The target was a response regulator from Bradyrhizobium.

Target sequence: MNKLQLKVLIVEDEFFIALDAEEQVKSLGHTVVGTAVSAEQAIQLAGQERPDVVLMDIRLAGPTDGITAALEIRSRYGVEAIFVTANTDPSTLARAQSIDPVGVLQKPLTKDRLATQLARFAKKQ

Starting minibinder sequence: RLPPYEMVRERADSLDDPEGRTLRELLYLVADGFEENPGAEMTEEDLELLVGAAHRRMKRSGDPEAVAEDILRKFENWLAQ

In silico complex, binder last:
């Protein structure tokens, strides 16, 4: 099985979680093209860096959440998202799944689950 | 529960491996940052995320001091939010 090297944009406004997510992506052999802390920054970096996929926290500081940011990034750049969430709220999860993302991962992020999602995405490319 | 600066400092004190010197030094500086910013929060889970990520990056890097500097810079930016 050949493993594609993906360019990943991380969108997470908590320092500790973002640091861990970046390390996990790199340890799987992928490139982190940036780490955004807001929906606005995520949209800007997606345009600038043209990642293969976005690892998107559903909850972000500011007026725009991660689901809205993911829709904008897809609309503008054709880039898809894997959502990450600590939230077990069924209505929020249903909203995220309703846009047909690459996947939805529960926090805490684990290397095995992240690897599985990224491998599935890479195979479909 | 210990305040964040004390949790970090205690974890730094527990690192007695010579190969862990740069990580210990980073943790002392992170502890200083929390002490200077008492409103900043950190859980034990957060501390383990920091230690694990820092350790793995330093182990993979040929320049662990540069890794420490990058992590500290991001931490200080986060405190300034």
């Amino acid at each position: 099985m050949n493993k594609l090297q993906l360019k990943v944009l991380i969108v997470e406004d908590e320092f500790f979680i973002a640091l861990d997510a970046e390390e996990q992506v790199k340890s799987l052999g992928h490139t982190v093209v940036g780490t955004a802390v807001s929906a606005e920054q995520a949209i800007q970096l997606a345009g600038q860096e043209r990642p293969d996929v976005v690892l998107m926290d559903i909850r972000l500081a500011g007026p725009t959440d991660g689901i809205t940011a993911a829709l904008e990034i897809r609309s503008r750049y054709g880039v898809e998202a894997i959502f990450v969430t600590a939230n077990t709220d069924p209505s929020t999860l249903a909203r995220a799944q309703s846009i047909d993302p690459v996947g939805v991962l529960q926090k805490p992020l684990t290397k095995d689950r992240l690897a599985t999602q990224l491998a599935r995405f890479a195979k479909k490319q | 529960r210990l305040p964040p600066y004390e949790m970090v400092r205690e974890r730094a004190d527990s690192l007695d491996d010579p190969e862990g010197r740069t990580l210990r030094e980073l943790l002392y500086l992170v502890a200083d940052g929390f002490e200077e910013n008492p409103g900043a929060e950190m859980t034990e889970e957060d501390l383990e995320l920091l230690v694990g990520a820092a350790h793995r990056r330093m182990k993979r890097s040929g320049d662990p001091e540069a890794v420490a500097e990058d992590i500290l810079r991001k931490f200080e930016n986060w405190l300034a939010q």

All structures and outcomes described here were computed, and none was measured experimentally.

## Mutant 1: D46I+Q81R

The affinity of D46I+Q81R was estimated to be far below that of the starting sequence, which remained the working design. In binder helix 3, I46 lay against target F16 as the aspartate had, while terminal R81 formed a hydrogen bond to the target D13 backbone. Binder F75 gained contact with target F16, but binder M42 and W78 lost it. The effects of the two substitutions could not be separated.

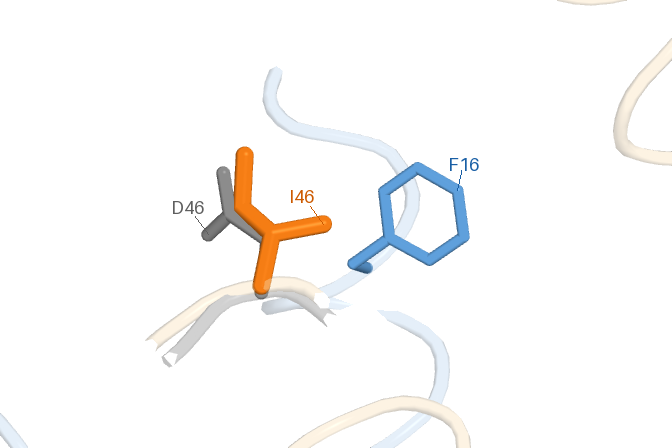
D46I beside target F16, with the old side chain in gray, the new one in orange and target residues in blue. Throughout, dashed lines are the polar contacts of just the one model drawn; only those that persist from model to model count as bonds in the text.

## Mutant 2: K74S

K74S made for an essentially unchanged binder in the prediction and was not retained. The helix 4 lysine had formed a salt bridge with target E22, whereas serine touched target F15, and binder W78 gained a hydrogen bond to the target D13 backbone. The salt bridge thus appeared dispensable or readily compensated.

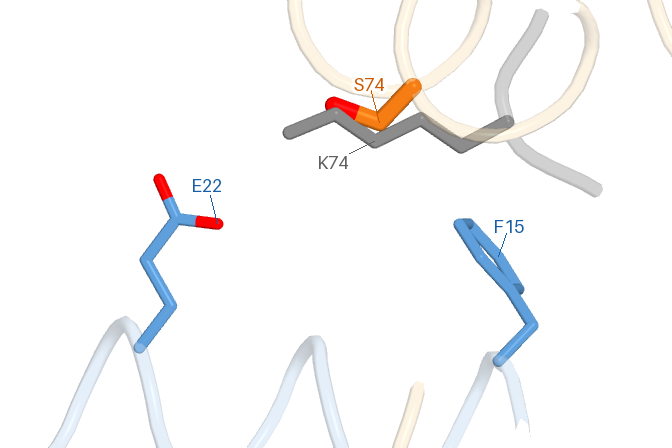
K74S with target F15 and E22.

## Mutant 3: M42F+L50T

M42F+L50T was predicted to underperform the working design by a wide margin. Binder loop residue M42 had rested on target F16, and L50 of helix 3 on target F15 and F16. The mutant could not be placed reliably on the target. A small, polar threonine may cover these rings poorly, although M42F could also have been responsible.

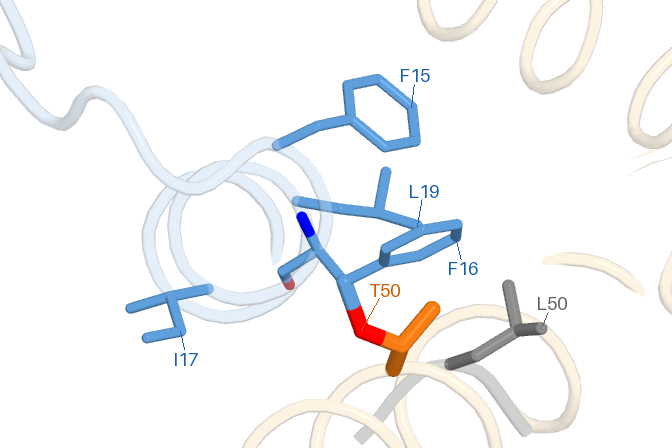
L50T with target F15, F16, I17 and L19.

## Mutant 4: D46V

The estimated affinity of D46V was far lower than that of the working design. Valine still met target F16, but binder V30 and F75 replaced M42 and W78 around that ring. As with isoleucine, greater hydrophobicity brought no benefit, possibly because replacing the aspartate, a residue well suited to the start of a helix, disturbed the neighboring packing.

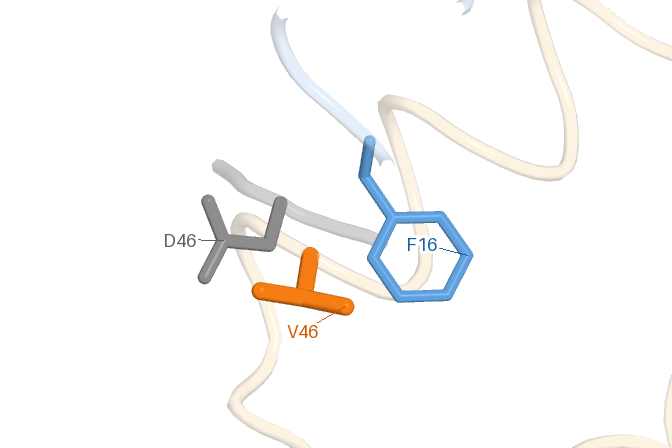
D46V with target F16.

## Mutant 5: I71S+F75Y

I71S+F75Y made for a much worse predicted binder. In binder helix 4, I71 had contacted target L19 and F75 had contacted target F15. No dependable binding mode emerged for the mutant. Both substitutions introduced hydroxyl groups at a hydrophobic surface, a plausible cost that could not be assigned to either alone.

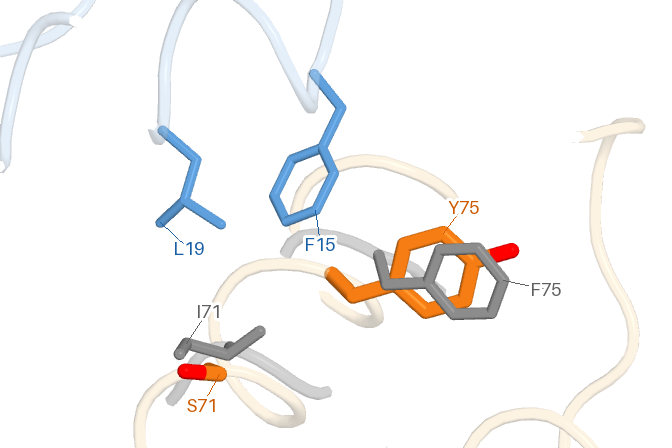
I71S and F75Y with target F15 and L19.

## Mutant 6: D46W+W78I

On assessment, D46W+W78I was predicted to fall far short of the working design. Binder D46 had adjoined target F16, and binder W78 had spanned target F15 and F16. The mutant's position on the target was uncertain. Loss of the aspartate, added bulk at 46 or the smaller side chain at 78 might each have contributed.

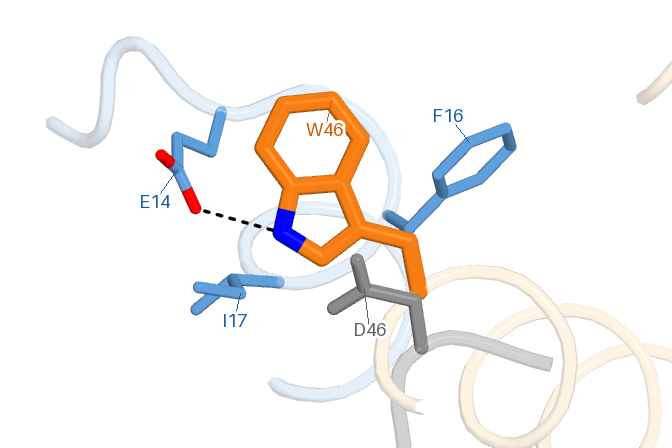
D46W with target E14, F16 and I17.

## Mutant 7: F34I+R60P

The computed affinity of F34I+R60P lay well below that of the working design, a large loss. F34 of binder helix 2 had touched target F16, and binder R60 had paired with target E23. Neither replacement maintained a target contact. Proline may also have distorted helix 3, though its effect was not isolated.

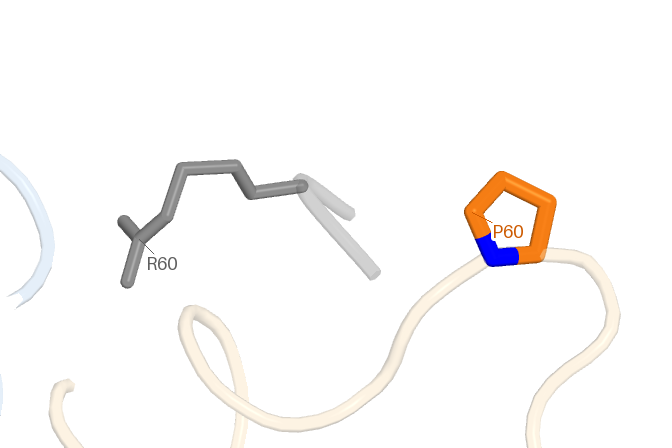
R60P, with the old binder superimposed on the new pose and no target residue near enough to draw.

## Mutant 8: A53F+R56Y

A53F+R56Y gave a worse binder in the model. Binder F53 contacted target L19 and E23, as alanine already had. Binder Y56 stayed against target E23 and reached S27, but lacked the arginine's salt bridge to target D20. The bridge from binder R57 to target E22 also disappeared, suggesting that added aromatic bulk did not repay the lost charge pairing.

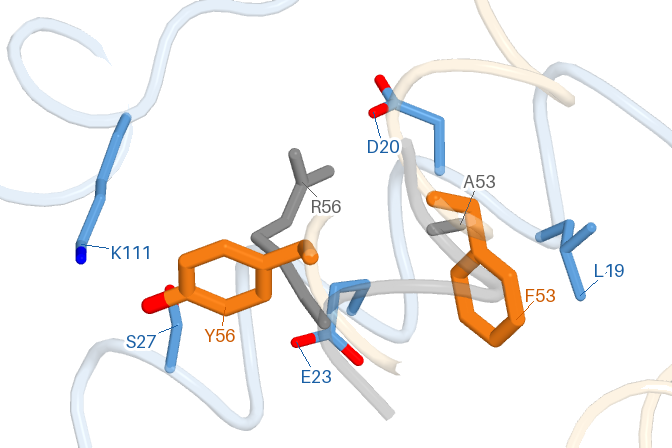
R56Y and A53F with target L19, D20, E23, S27 and K111.

## Mutant 9: G20K

G20K was predicted to outperform the working design and replaced it. Neither glycine nor lysine at this binder loop position engaged the target consistently. Elsewhere, binder V30 and F75 took over from M42 and W78 at target F16, and W78 gained a hydrogen bond to the target D13 backbone. The benefit was presumably indirect, perhaps through loop conformation or added positive charge, but the contacts did not establish a cause.

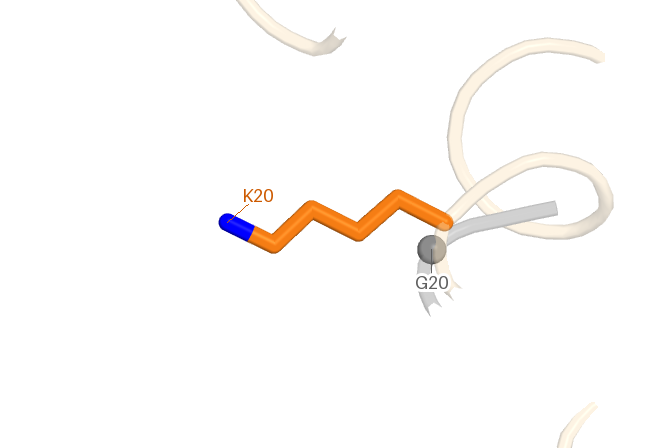
G20K, with no target residue near enough to draw.

## Mutant 10: L50M

The affinity of L50M was estimated to be lower than that of the working design, which now carried G20K. Methionine kept the leucine's contact with target F16 and extended to target L19. However, binder V30 and L49 left target F16 as M42 and W78 returned, and binder R57 no longer lay against target L19. The longer, more flexible chain may have interfered with its neighbors.

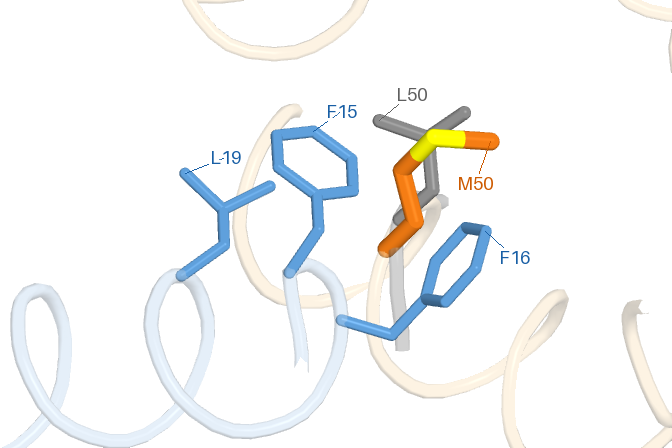
L50M with target F15, F16 and L19.

## Mutant 11: W78Q

W78Q made for a weaker predicted binder. Glutamine preserved both the hydrogen bond to the target D13 backbone and the contact with target F15, while binder R57 lost its interactions with target L19. The hydrogen bond alone therefore seemed insufficient, and the broad indole ring was probably a better partner for the target phenylalanine than an amide.

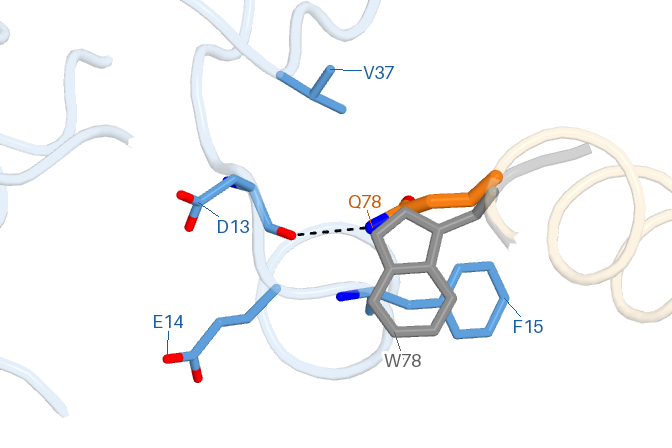
W78Q with target D13, E14, F15 and V37.

## Mutant 12: R56M

When modelled, R56M underperformed the working design. Methionine remained against target E23 but could not reproduce the arginine's salt bridge with target D20, and binder W78 lost its hydrogen bond to target D13. In line with the earlier mutant containing R56Y, this suggested that the acidic stretch of the target helix favored a positive charge at binder position 56.

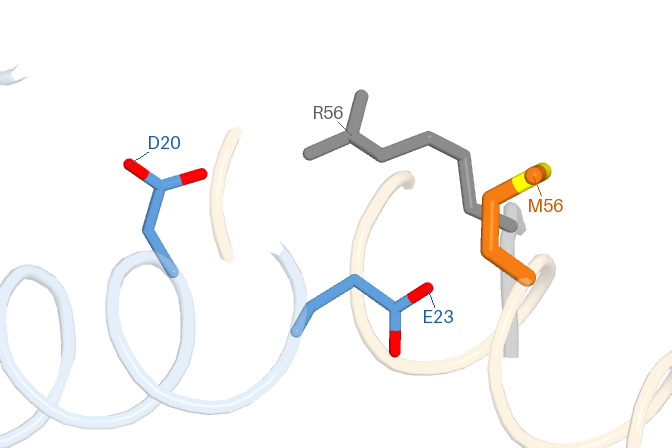
R56M with target D20 and E23.

## Mutant 13: P4A+L49I

The estimated affinity of P4A+L49I exceeded that of the working design, and both substitutions were carried forward. Binder L49 had contacted target F16, I17 and D20, whereas I49 contacted target L19 and D20. Binder L50 gained target F15 and L19, although binder R56 lost its bridge to target D20. Position 4 had no lasting target contact with either residue. Better hydrophobic fit, a more stable binder helix 1, or both could have accounted for the gain.

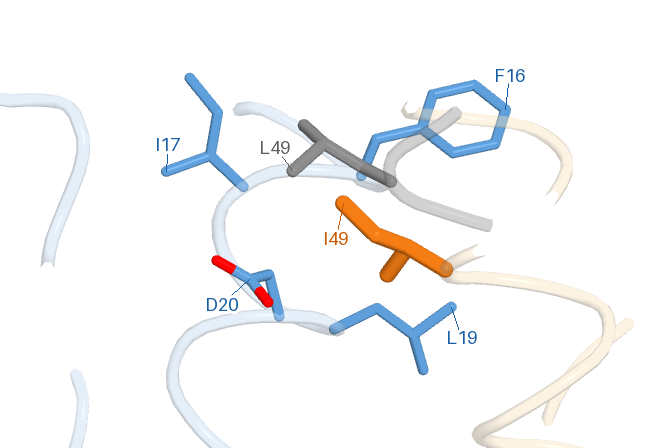
L49I with target F16, I17, L19 and D20.

## Mutant 14: R60E+K74F

R60E+K74F yielded a far poorer binder in the prediction. Binder R60 had been near the similarly charged target K26, but glutamate found no stable partner. Binder F74 kept the lysine's contact with target F15 and added target A18, L19 and T35. These seemingly favorable changes did not explain the result. One possibility was that a more negative binder suited the acidic target helix poorly.

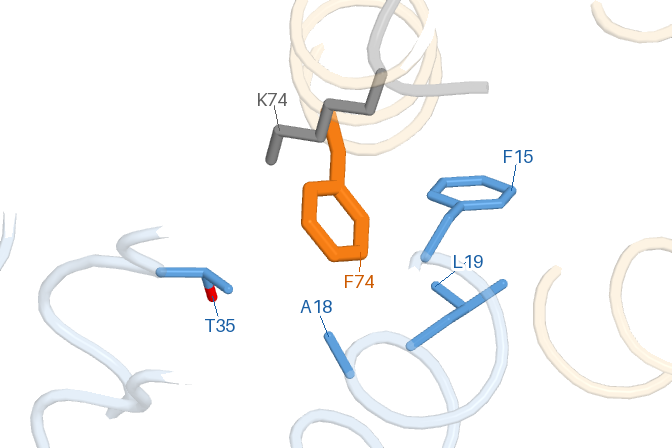
K74F with target F15, A18, L19 and T35.

## Mutant 15: L50Y+F75V

L50Y+F75V was predicted to perform far worse than the working design. Binder L50 had reached target F15, F16 and L19, with binder F75 also against target F15. The mutant complex was too uncertain for contacts to be assigned. Tyrosine may have crowded the center of the interface, or valine may have left target F15 poorly covered.

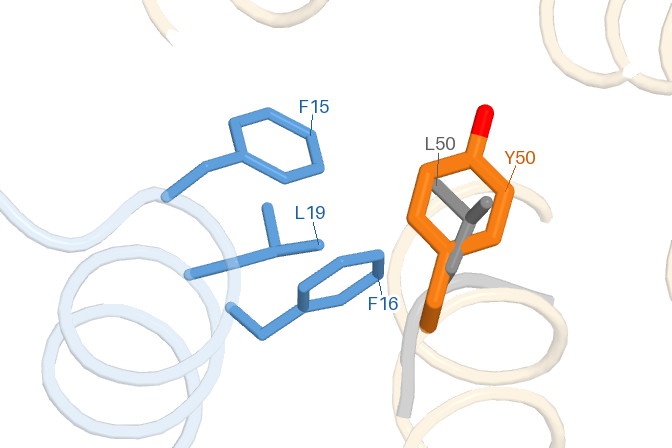
L50Y, with the mutant superimposed on the earlier design's pose, beside target F15, F16 and L19.

## Mutant 16: I71V+F75S

The computed affinity of I71V+F75S was much lower than that of the working design. Both original side chains had rested on target F15. Binder S75 still did, but V71 only grazed it, and binder F34 and L50 lost target F16. Shrinking these helix 4 residues together appeared to loosen the wider hydrophobic cluster.

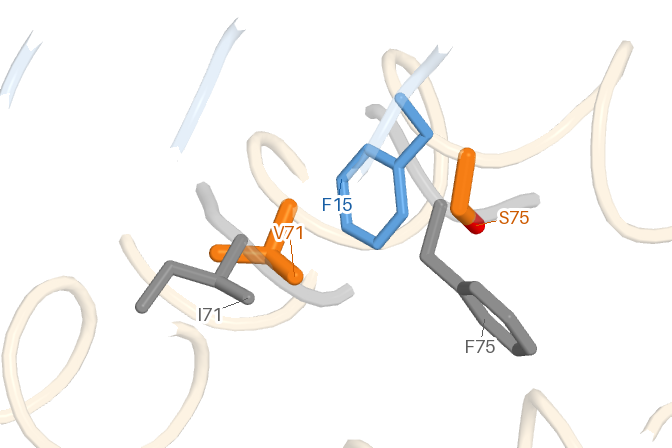
F75S and I71V with target F15.

## Mutant 17: M42H+F75L

M42H+F75L was expected from the model to make a far worse binder. Binder M42 and F75 had contacted target F16 and F15, respectively, and no trustworthy placement was found after their replacement. Even a hydrophobic leucine may not have matched the ring at 75, but the more polar histidine at 42 was an equally possible cause.

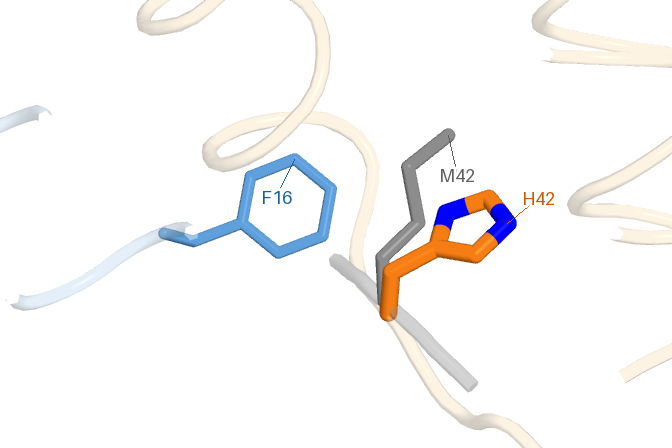
M42H, with the mutant superimposed on the earlier design's pose, beside target F16.

## Mutant 18: V8L+R57M

V8L+R57M was predicted to outperform the working design, and both substitutions were retained. Binder R57 had formed salt bridges with target E22 and E23 but sat near positively charged target K26. M57 instead lay against target L19 and E23, and binder R60 settled against target K26 and S27. Methionine may have improved nonpolar packing while relieving repulsion. Position 8 in helix 1 made no persistent target contact before or after, but an indirect contribution from V8L remained possible.

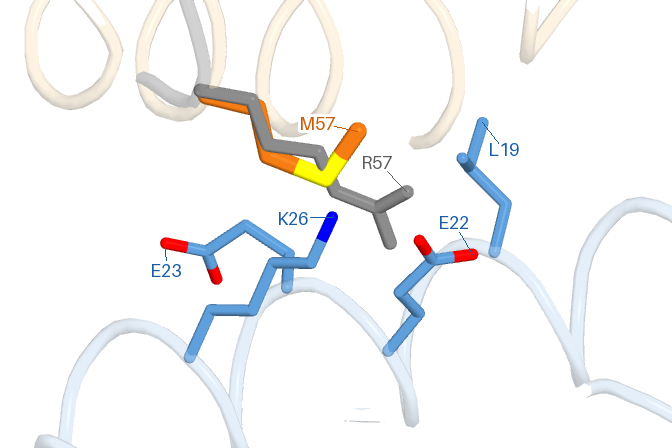
R57M, with the old binder superimposed on the new pose, beside target L19, E22, E23 and K26.

## Mutant 19: R56Y+K74N

The affinity of R56Y+K74N was estimated to be far below that of the working design. Binder R56 and K74 had formed salt bridges with target E23 and E22, respectively, and the mutant had no well-defined binding mode. Earlier results with R56M and K74S made position 56 the likelier source of the loss, although those were obtained in different backgrounds.

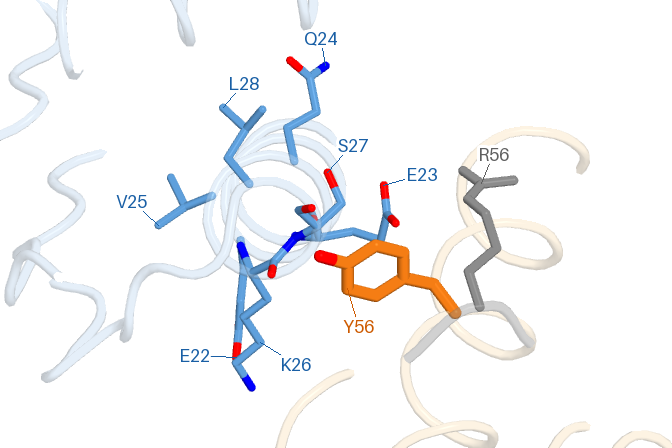
R56Y, with the mutant superimposed on the earlier design's pose, beside target E22, E23, Q24, V25, K26, S27 and L28.

## Final design and target preferences

The best design carried P4A+V8L+G20K+L49I+R57M: RLPAYEMLRERADSLDDPEKRTLRELLYLVADGFEENPGAEMTEEDLEILVGAAHRMMKRSGDPEAVAEDILRKFENWLAQ

It was predicted to be a far better binder than the starting design, and its interface was modelled with confidence.

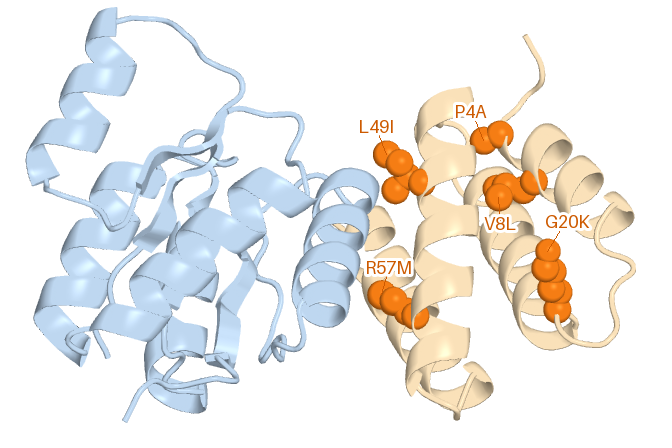
The final complex, with the target in pale blue, the binder in pale orange and side chains that differ from the start as orange spheres.

The predictions favored close hydrophobic coverage of target F15, F16 and L19. In the final model, binder F34, M42, D46, I49 and L50 surrounded target F16. Binder K74, F75 and W78 covered target F15, and binder A53, M57 and I71 met target L19. Single substitutions supported aspartate over valine at 46, leucine over methionine at 50 and tryptophan over glutamine at 78. Support for phenylalanine at 34 and 75, methionine at 42 and 57, isoleucine at 49 and 71 and alanine at 53 came only from paired substitutions.

Beside this patch, acidic target D20, E22 and E23 appeared to favor selectively placed positive charge. Binder R56 had the clearest support, and both it and R60 paired with target E23 in the final model. In contrast, binder position 74 tolerated serine, and position 57, near target K26, accepted methionine. Positions away from the interface also mattered, as G20K showed.

The predictions disfavored mutants that put hydrophobic residues at binder position 46, replaced L50 or removed the positive charge at 56. They also disfavored those with smaller or more polar side chains at 71, 75 and 78, the helix 4 face presented to target F15 and L19.